The target is an IS4 family transposase from Pseudomonadota, possibly a single domain of it.

Target sequence: MLKEGCRVEQLQLADTERLQTALALYMVIAWRINRLMRLGRTLPDLPADLVFEPDEWRAAFILNKKPIPRQVPPFNTVLRLIAQRGGFLARKHDGEPGAKTIWLGLQEIAVFVEGARYARYARYARQLN

Starting antibody Fv, with VH and VL each numbered sequentially: VH: DVQLVESGGGLVQPGGSRKLSCAASGFTFSSHHMHWVRQAPEKGLEWVAYISYIDGETYYADTVKGRFTISRDNPKNTLFLQMTSLRSEDTAMYYCAREPQLEEPYIKLFDVWGAGTTVTVSS VL: DIQLTQSPASLAVSLGQRVTISCRASESLDLIDDDLLQWYQQKPGQPPKLLIYAADILQSGVPARFSGSGSGTDFSLNIHPVEEDDIAMYFCQQTLVIPYTFGGGTKLEIK

Predicted structure:
């Protein structure tokens, strides 16, 4: 998992301290992805709001151009929507999403949510005298 | 000038069927989500159904699920609502409504409404 | 379903006065720090017309005497100064989750 998402030579870090920081960050990300994949296999019907923040799981619906359901969806429904943003095809006989598609999907979700908050902040910043 | 025109309403008996049409003009119909909303005199406004322009997926209020079918014909710029198993509580003015594409895709609203067509379900 | 409760159900005011119409949601309408609450005006024999969206954003072409405020579960539509053209029903709407829902309406009259 970490090998495909992070190549030490691509980071081109100049010193040991920066390399150690980058590796620690990628290890945290890899741990989260591995946890999500384990939950998808063992507890696919867990309510999604026990794992994802509301803005995260709702963004998964928004980015897939679907209306937000009133009831909290199953965890695996959201995980598959996230992975579709990272290239998971979700065809009838496709298995569960892999680490790379989940990683890329989580990044798209995060960029979208932060971008939307920044746009809202910019909209109201004109109130500063 | 953006316009939506509903037709196909009228008097129908309980258990009957009716198909409503909504003719769209003045905008690119195929690039918009479309909705049906109804208004009964005693119940106010009720969202009925929505059809996605992206993949044609459909969504329904529980009050009509299984009885109503929303569809669209993009080449003809026309939205439809097929109603079956009609009940007295389906009596209403039926509007079609356009959802615009905003920069914030999570903000949904209905910016253009038709004038409506009335369906009356009575024996 | 998210219920929207409007108050008052009707009111009559003099021309030039301020009107405040309240909409209370049964659940928070917040999404990514925006509130997904709209206000519509409906005159007799006409379809609804959009006035305000996302709680406080004025729709293009709507007079500046209309404004929206509130967040979470409590929202208001303000009209100041009230003009004769404002005689109508006013509805709030949420679009956070399906089924989308509307408030019961507020009838505005000029006394």
């Amino acid at each position: 998992m970490l090998k495909e998402g992070c190549r030490v030579e691509q980071l081109q870090l100049a010193d040991t301290e920066r390399l150690q920081t980058a590796l620690a960050l990628y290890m945290v990300i890899a741990w989260r992805i591995n946890r999500l994949m384990r939950l998808g296999r063992t507890l696919p019907d867990l309510p999604a709001d026990l794992v994802f923040e509301p803005d995260e799981w709702r963004a998964a619906f928004i980015l897939n151009k679907k209306p937000i359901p009133r009831q909290v969806p199953p965890f695996n429904t959201v995980l598959r929507l996230i992975a579709q943003r990272g290239g998971f095809l979700a065809r009838k006989h496709d298995g569960e999403p892999g680490a790379k598609t989940i990683w890329l999907g989580l990044q798209e979700i995060a960029v979208f949510v932060e971008g939307a908050r920044y746009a809202r902040y910019a909209r109201y910043a004109r109130q500063l005298n | 000038d953006v316009q939506l025109v509903e037709s196909g309403g009228g008097l129908v008996q309980p258990g009957g069927s009716r198909k409503l049409s909504c003719a769209a003009s003045g905008f690119t119909f195929s690039s918009h989500h479309m909705h049906w909303v109804r208004q009964a005199p005693e119940k106010g406004l009720e969202w009925v159904a929505y059809i996605s322009y992206i993949d044609g997926e459909t969504y329904y209020a529980d009050t009509v699920k299984g009885r109503f079918t929303i569809s669209r014909d993009n080449p003809k710029n026309t939205l439809f609502l097929q109603m079956t198993s009609l009940r007295s509580e389906d009596t209403a003015m039926y509007y079609c409504a356009r959802e615009p594409q905003l920069e914030e895709p999570y903000i949904k609203l209905f910016d253009v409404w038709g004038a409506g067509t009335t369906v009356t379900v009575s024996s | 379903d998210i219920q929207l409760t409007q108050s008052p159900a009707s009111l009559a005011v003099s021309l030039g006065q301020r009107v405040t119409i309240s909409c209370r949601a049964s659940e928070s309408l917040d999404l990514i720090d925006d509130d997904l609450l709209q206000w519509y005006q409906q005159k007799p024999g006409q379809p609804p017309k959009l006035l305000i969206y996302a709680a406080d954003i004025l729709q293009s072409g709507v007079p500046a005497r209309f404004s929206g405020s509130g967040s979470g579960t409590d929202f208001s539509l303000n009209i100041h100064p009230v003009e004769e053209d404002d005689i109508a029903m006013y509805f709030c709407q949420q679009t956070l989750v399906i089924p989308y829902t509307f408030g019961g309406g507020t009838k505005l009259e000029i006394k």

All structures here, and the effect of every edit on binding, are inferred from computational predictions rather than measured.

The first design applies VL Asp34Ser to the starting Fv, which serves as the template. VL Asp34 rests against the target's Arg120 and forms salt bridges with Arg120 and Arg123. The edit reduces predicted binding. The serine only grazes these arginines, which suggests that the lost charge pairing goes uncompensated in this template.

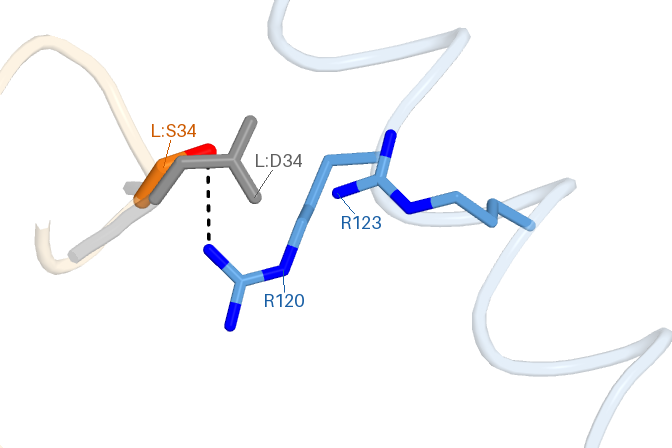
VL Asp34Ser beside target Arg120 and Arg123, with the old side chain in gray, the new one in orange and target residues in blue. The close-ups each come from a single predicted structure, whose polar contacts are dashed; only those that persist from model to model count as bonds in the text.

VH Tyr59Leu replaces an aromatic ring that lies against target Pro67. Modelled binding holds steady relative to the template, which is retained. Leucine also reaches Pro67, so a nonpolar surface appears to suffice here.

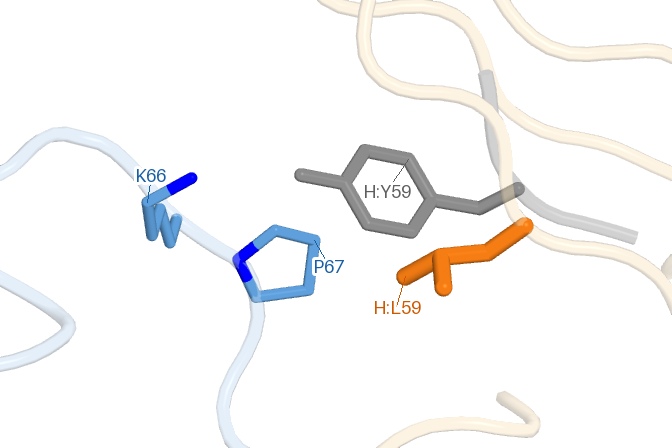
VH Tyr59Leu with target Lys66 and Pro67.

VL Leu96Trp + Ile98Leu alters two CDR-L3 residues. VL Leu96 contacts target Arg58, while VL Ile98 touches Pro67 and makes a backbone hydrogen bond with Ile68. For this variant, the predicted strength of binding falls sharply. Both side-chain contacts survive, but the backbone bond disappears, and VL Ile32 loses its hold on target Asp55 and Val113. Added bulk or altered branching may displace both loops, although the edits cannot be separated.

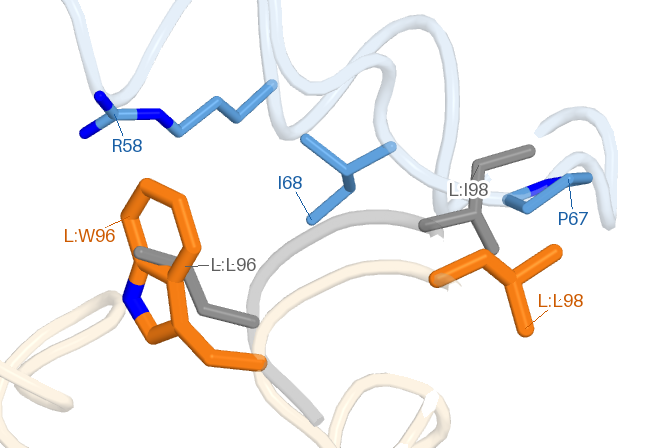
VL Leu96Trp + Ile98Leu with target Arg58, Pro67 and Ile68.

VH Glu57Asp shortens a side chain that forms a salt bridge with target Lys66. The edit leaves expected binding about where it was, and is not adopted. Aspartate keeps the bridge, probably because the flexible lysine can accommodate either length.

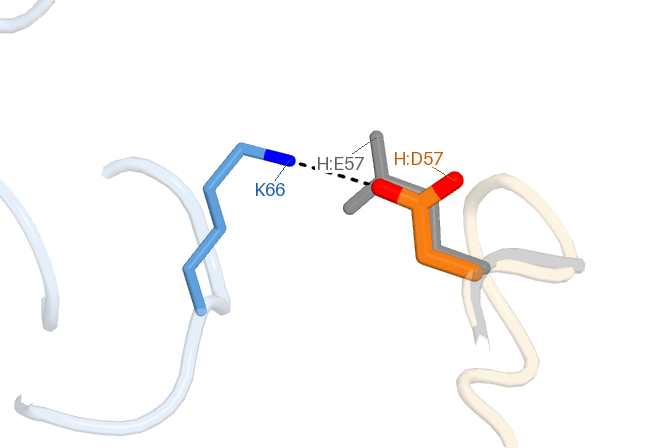
VH Glu57Asp with target Lys66.

In VH Tyr106Phe + VL Ile32Glu, both edits face the target's helices. VH Tyr106 lies against Ile62, Phe112 and Ala116, and VL Ile32 contacts Asp55, Val113 and Ala116, with a backbone hydrogen bond to Asp55. Predicted binding deteriorates severely, and the complex cannot be modelled with confidence. Placing a carboxylate among nonpolar residues and beside Asp55 is a plausible cause, though the missing tyrosine hydroxyl may contribute.

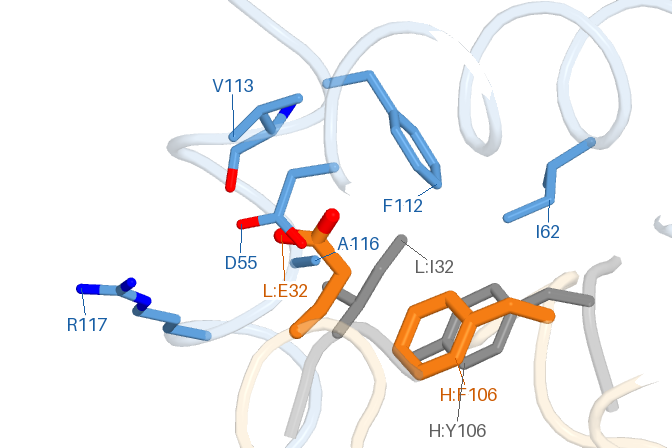
VH Tyr106Phe + VL Ile32Glu with target Asp55, Ile62, Phe112, Val113, Ala116 and Arg117.

VL Asp33Met + Asp56Thr removes two negative charges. VL Asp33 pairs with target Arg117 and makes a backbone hydrogen bond to Arg120, whereas VL Asp56 only brushes Tyr124. The computed strength of binding declines. Methionine keeps the backbone bond and lies along Arg117, Arg120 and Tyr121, while threonine finds no stable partner. The extra packing may not repay the loss of charge near this arginine-rich helix.

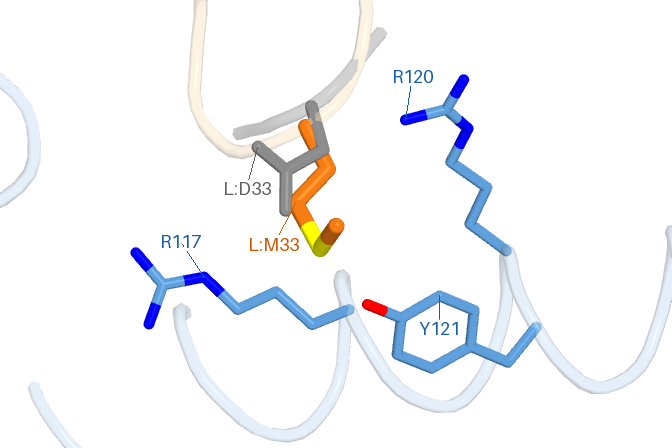
VL Asp33Met with target Arg117, Arg120 and Tyr121.

VL Asp30Ser changes a residue in only marginal contact with target Arg58. The edit strengthens predicted binding, and this design becomes the template. Serine is just as peripheral, so its own contacts do not explain the gain. Elsewhere, VL Leu31 reaches target Ile62, VL Ile32 reaches Arg117 and VL Asp56 forms a salt bridge with Arg120, while VL Asp33 loses its backbone bond. CDR-L1 may simply settle differently.

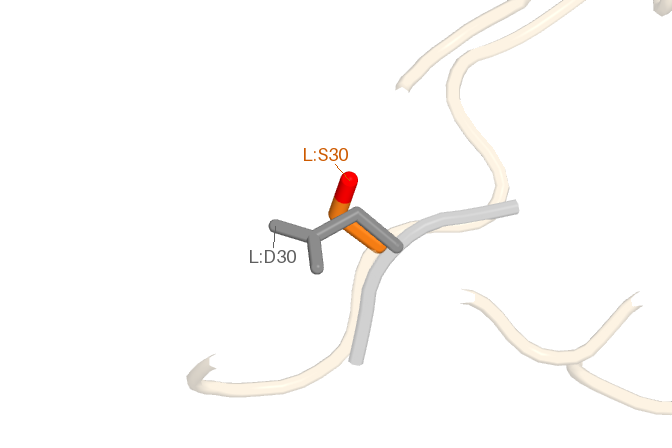
VL Asp30Ser, with no target residue close enough to be drawn.

VL Asp34Ser is now applied to the template carrying VL Ser30, where the aspartate still pairs with target Arg120 and Arg123. Modelled binding deteriorates markedly. Serine hydrogen-bonds to Arg120, and VL Leu31 loses contact with Ile62. With the rest of the loop as it stands, a neutral hydrogen bond seems a poor substitute for the salt bridges.

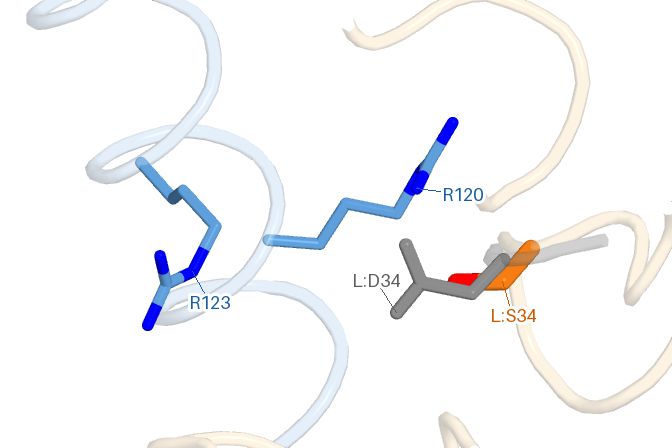
VL Asp34Ser with target Arg120 and Arg123.

VL Leu96Tyr enlarges a residue that, in the current template, only skims target Arg58 and Ile68. The predicted strength of binding drops steeply, even though tyrosine both lies against Arg58 and hydrogen-bonds to it. These contacts do not account for the result. As with the earlier tryptophan, a large ring may fit poorly within CDR-L3.

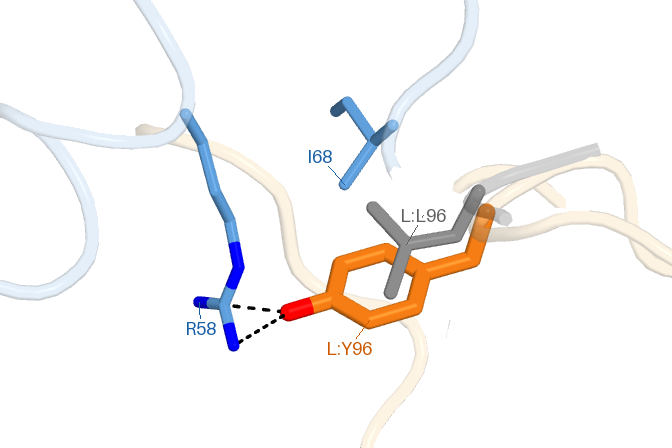
VL Leu96Tyr with target Arg58 and Ile68.

VL Glu27Asn + Val97Ile edits the salt-bridge partner of target Arg70 and a valine that rests on Ile68, Pro69 and Arg70. Together the edits lower expected binding. Asparagine makes no lasting contact, isoleucine touches only Arg70, and the backbone bond between VL Ile98 and target Ile68 is lost. VH Asp62 picks up Arg70, but this apparently fails to offset a looser fit along the target loop.

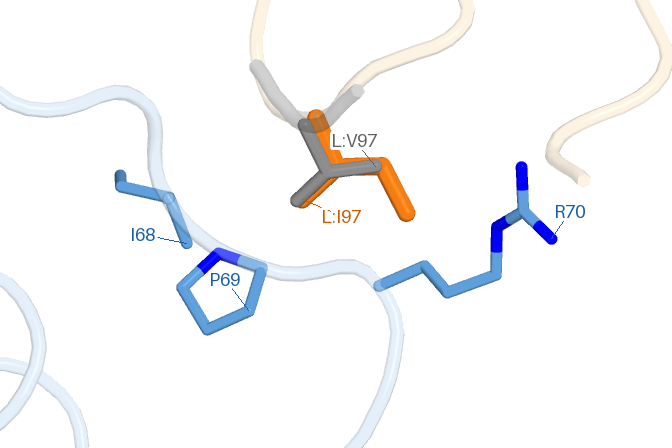
VL Val97Ile with target Ile68, Pro69 and Arg70.

VH Tyr106Asp + VL Leu31Val shrinks two side chains. The tyrosine covers target Ile62, Phe112 and Ala116, and the leucine contacts Arg58 and Ile62. Computed binding falls far below that of the template. Aspartate retains only Ile62, and valine only Arg58. The pair probably leaves the hydrophobic patch underfilled while bringing a charge to it, a cost that a new bridge from VL Asp35 to target Arg120 does not recover.

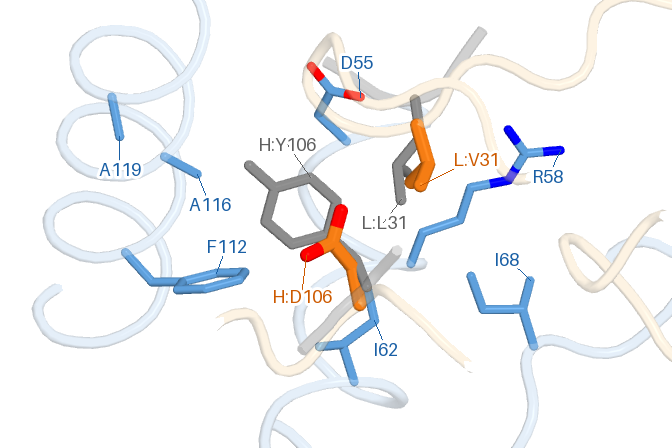
VH Tyr106Asp + VL Leu31Val with target residues including Arg58, Ile62, Phe112 and Ala116.

VL Ile32Leu rearranges the branching of a residue that touches target Asp55, Val113, Ala116 and Arg117. The predicted strength of binding diminishes. Leucine keeps the backbone bond to Asp55 and trades Arg117 for Phe112, while VL Leu31 loses Ile62 and VL Asp56 loses its bridge to Arg120. Shape, and not merely hydrophobicity, seems to matter at this position.

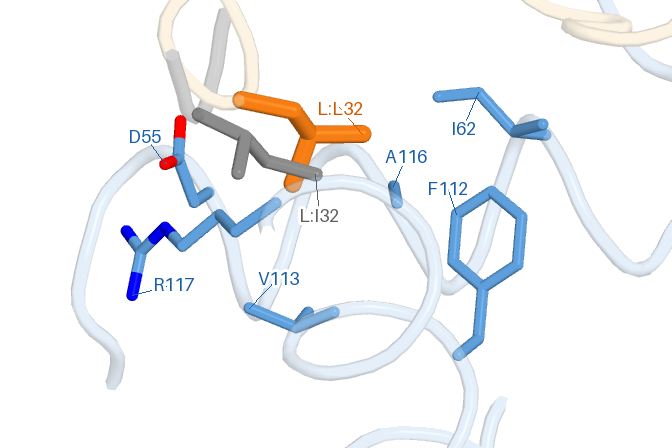
VL Ile32Leu with target Asp55, Ile62, Phe112, Val113, Ala116 and Arg117.

VL Leu96Ile + Ile98Arg changes the leucine that skims target Arg58 and Ile68, along with the isoleucine that contacts Pro67 and bonds to the Ile68 backbone. The edits greatly reduce predicted binding, and no reliable binding arrangement emerges. An arginine could be repelled by the nearby Lys65, Lys66 and Arg70 of the target, but the change at VL position 96 may also be responsible.

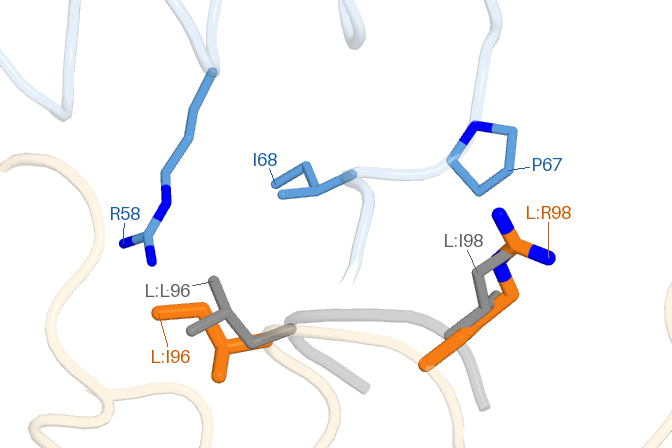
VL Leu96Ile + Ile98Arg with target Arg58, Pro67 and Ile68.

VL Glu27Tyr + Asp34Glu replaces the acid paired with target Arg70 and lengthens the one paired with Arg120 and Arg123. Modelled binding weakens relative to the template. Glutamate preserves its predecessor's bridges, while tyrosine lies against Arg70 and hydrogen-bonds to Arg58. The lost charge at VL position 27, shared with the earlier asparagine design, is a likely cause, although neither design isolates it.

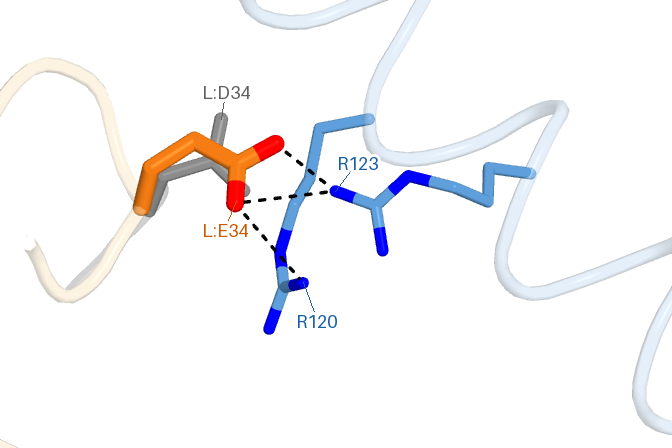
VL Asp34Glu with target Arg120 and Arg123.

VL Ile32Phe + Asp34Ser combines edits to the isoleucine contacting target Asp55, Val113, Ala116 and Arg117 and to the aspartate bridging Arg120 and Arg123. The predicted strength of binding grows, and this design becomes the template. Phenylalanine keeps the backbone bond to Asp55 and spreads across Asp55, Ala59, Ile62, Phe112, Val113 and Ala116. Serine hardly reaches the arginines, but VL Asp56 now pairs with Arg123 as well as Arg120. The bridges from VH Glu104 to Arg123 and from VL Asp33 to Arg117 are lost. Since the serine edit alone is unfavorable, the ring's fuller coverage of the hydrophobic patch probably drives the gain, but phenylalanine is never tried alone and the edits may cooperate.

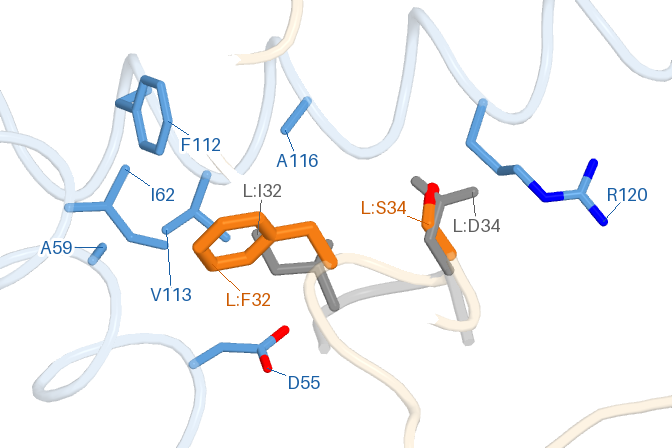
VL Ile32Phe + Asp34Ser with target Asp55, Ala59, Ile62, Phe112, Val113, Ala116 and Arg120.

VL Asp33Trp replaces a residue that now rests against target Arg117 and makes a backbone hydrogen bond to Arg120. The edit cuts predicted binding substantially. Tryptophan keeps that bond and contacts Val113, Ala116, Arg117 and Arg120, but VL Phe32 loses its backbone bond to Asp55, and VL Leu31 also parts from Asp55. The indole may push its neighbors out of place, and, like the earlier methionine, it removes a charge beside the arginines.

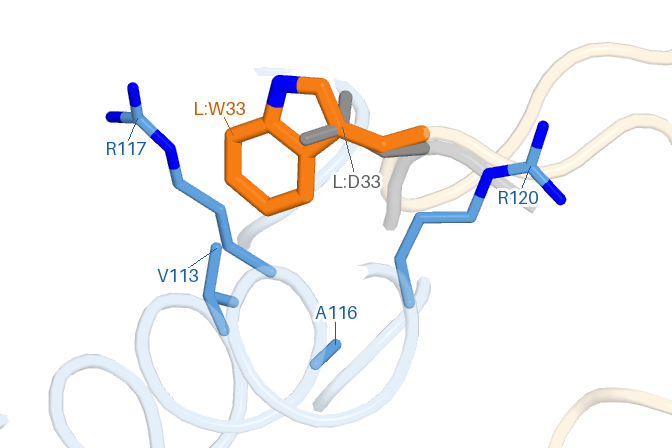
VL Asp33Trp with target Val113, Ala116, Arg117 and Arg120.

VH Tyr106Trp enlarges the ring lying on target Ile62, Phe112 and Ala116. Computed binding deteriorates against the template. Tryptophan touches the same residues, while Arg123 exchanges its bridge to VL Asp56 for one to VH Glu104. The contacts offer no clear explanation, though the larger ring may crowd a patch shared with VL Phe32.

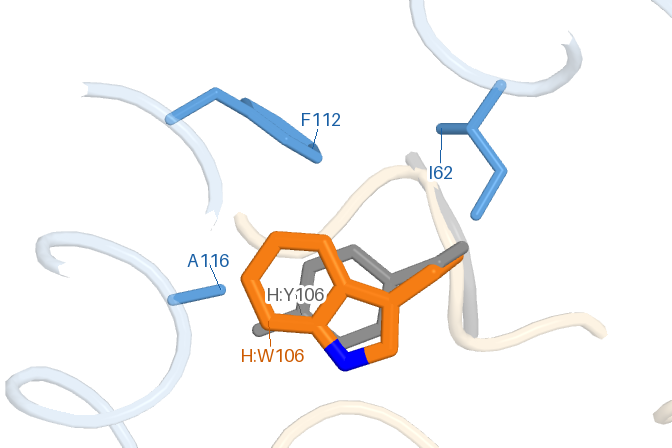
VH Tyr106Trp with target Ile62, Phe112 and Ala116.

The best design overall carries VL Asp30Ser + Ile32Phe + Asp34Ser. It is predicted to bind far better than the starting Fv, with a confidently modelled interface.

Its sequence is: VH: DVQLVESGGGLVQPGGSRKLSCAASGFTFSSHHMHWVRQAPEKGLEWVAYISYIDGETYYADTVKGRFTISRDNPKNTLFLQMTSLRSEDTAMYYCAREPQLEEPYIKLFDVWGAGTTVTVSS VL: DIQLTQSPASLAVSLGQRVTISCRASESLSLFDSDLLQWYQQKPGQPPKLLIYAADILQSGVPARFSGSGSGTDFSLNIHPVEEDDIAMYFCQQTLVIPYTFGGGTKLEIK

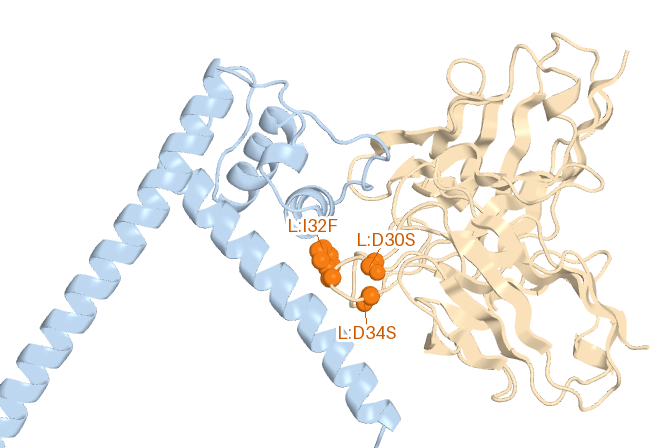
The whole final complex, with the target in pale blue, the binder in pale orange and side chains that differ from the start as orange spheres.

For this target, the predictions favor aromatic coverage of the helical patch formed by Ala59, Ile62, Phe112, Val113 and Ala116. Phenylalanine at VL 32 and tyrosine at VH 106 provide it, supported by VH Pro105 and VL Leu31, with the backbone of VL Phe32 bonded to target Asp55. The target loop from Pro67 to Arg70 is best met by the original VL Val97 and Ile98, whose backbone pairs with it, with leucine kept at VL 96. Either tyrosine or leucine serves at VH 59.

Around these nonpolar contacts, the predictions favor acids facing the target's basic residues: VL Glu27 at Arg70, glutamate or aspartate at VH 57 for Lys66, VL Asp33 near Arg117, and VL Asp56 at Arg120 and Arg123. Not every acid is needed, since serine is preferred at VL 30, but serine at VL 34 succeeds only in the company of VL Phe32. The predictions argue against charges on the hydrophobic patch, arginine beside the basic loop, large rings at VL 33 or VL 96, and tryptophan at VH 106, with the caveat that the evidence against those charges and that arginine comes from paired edits.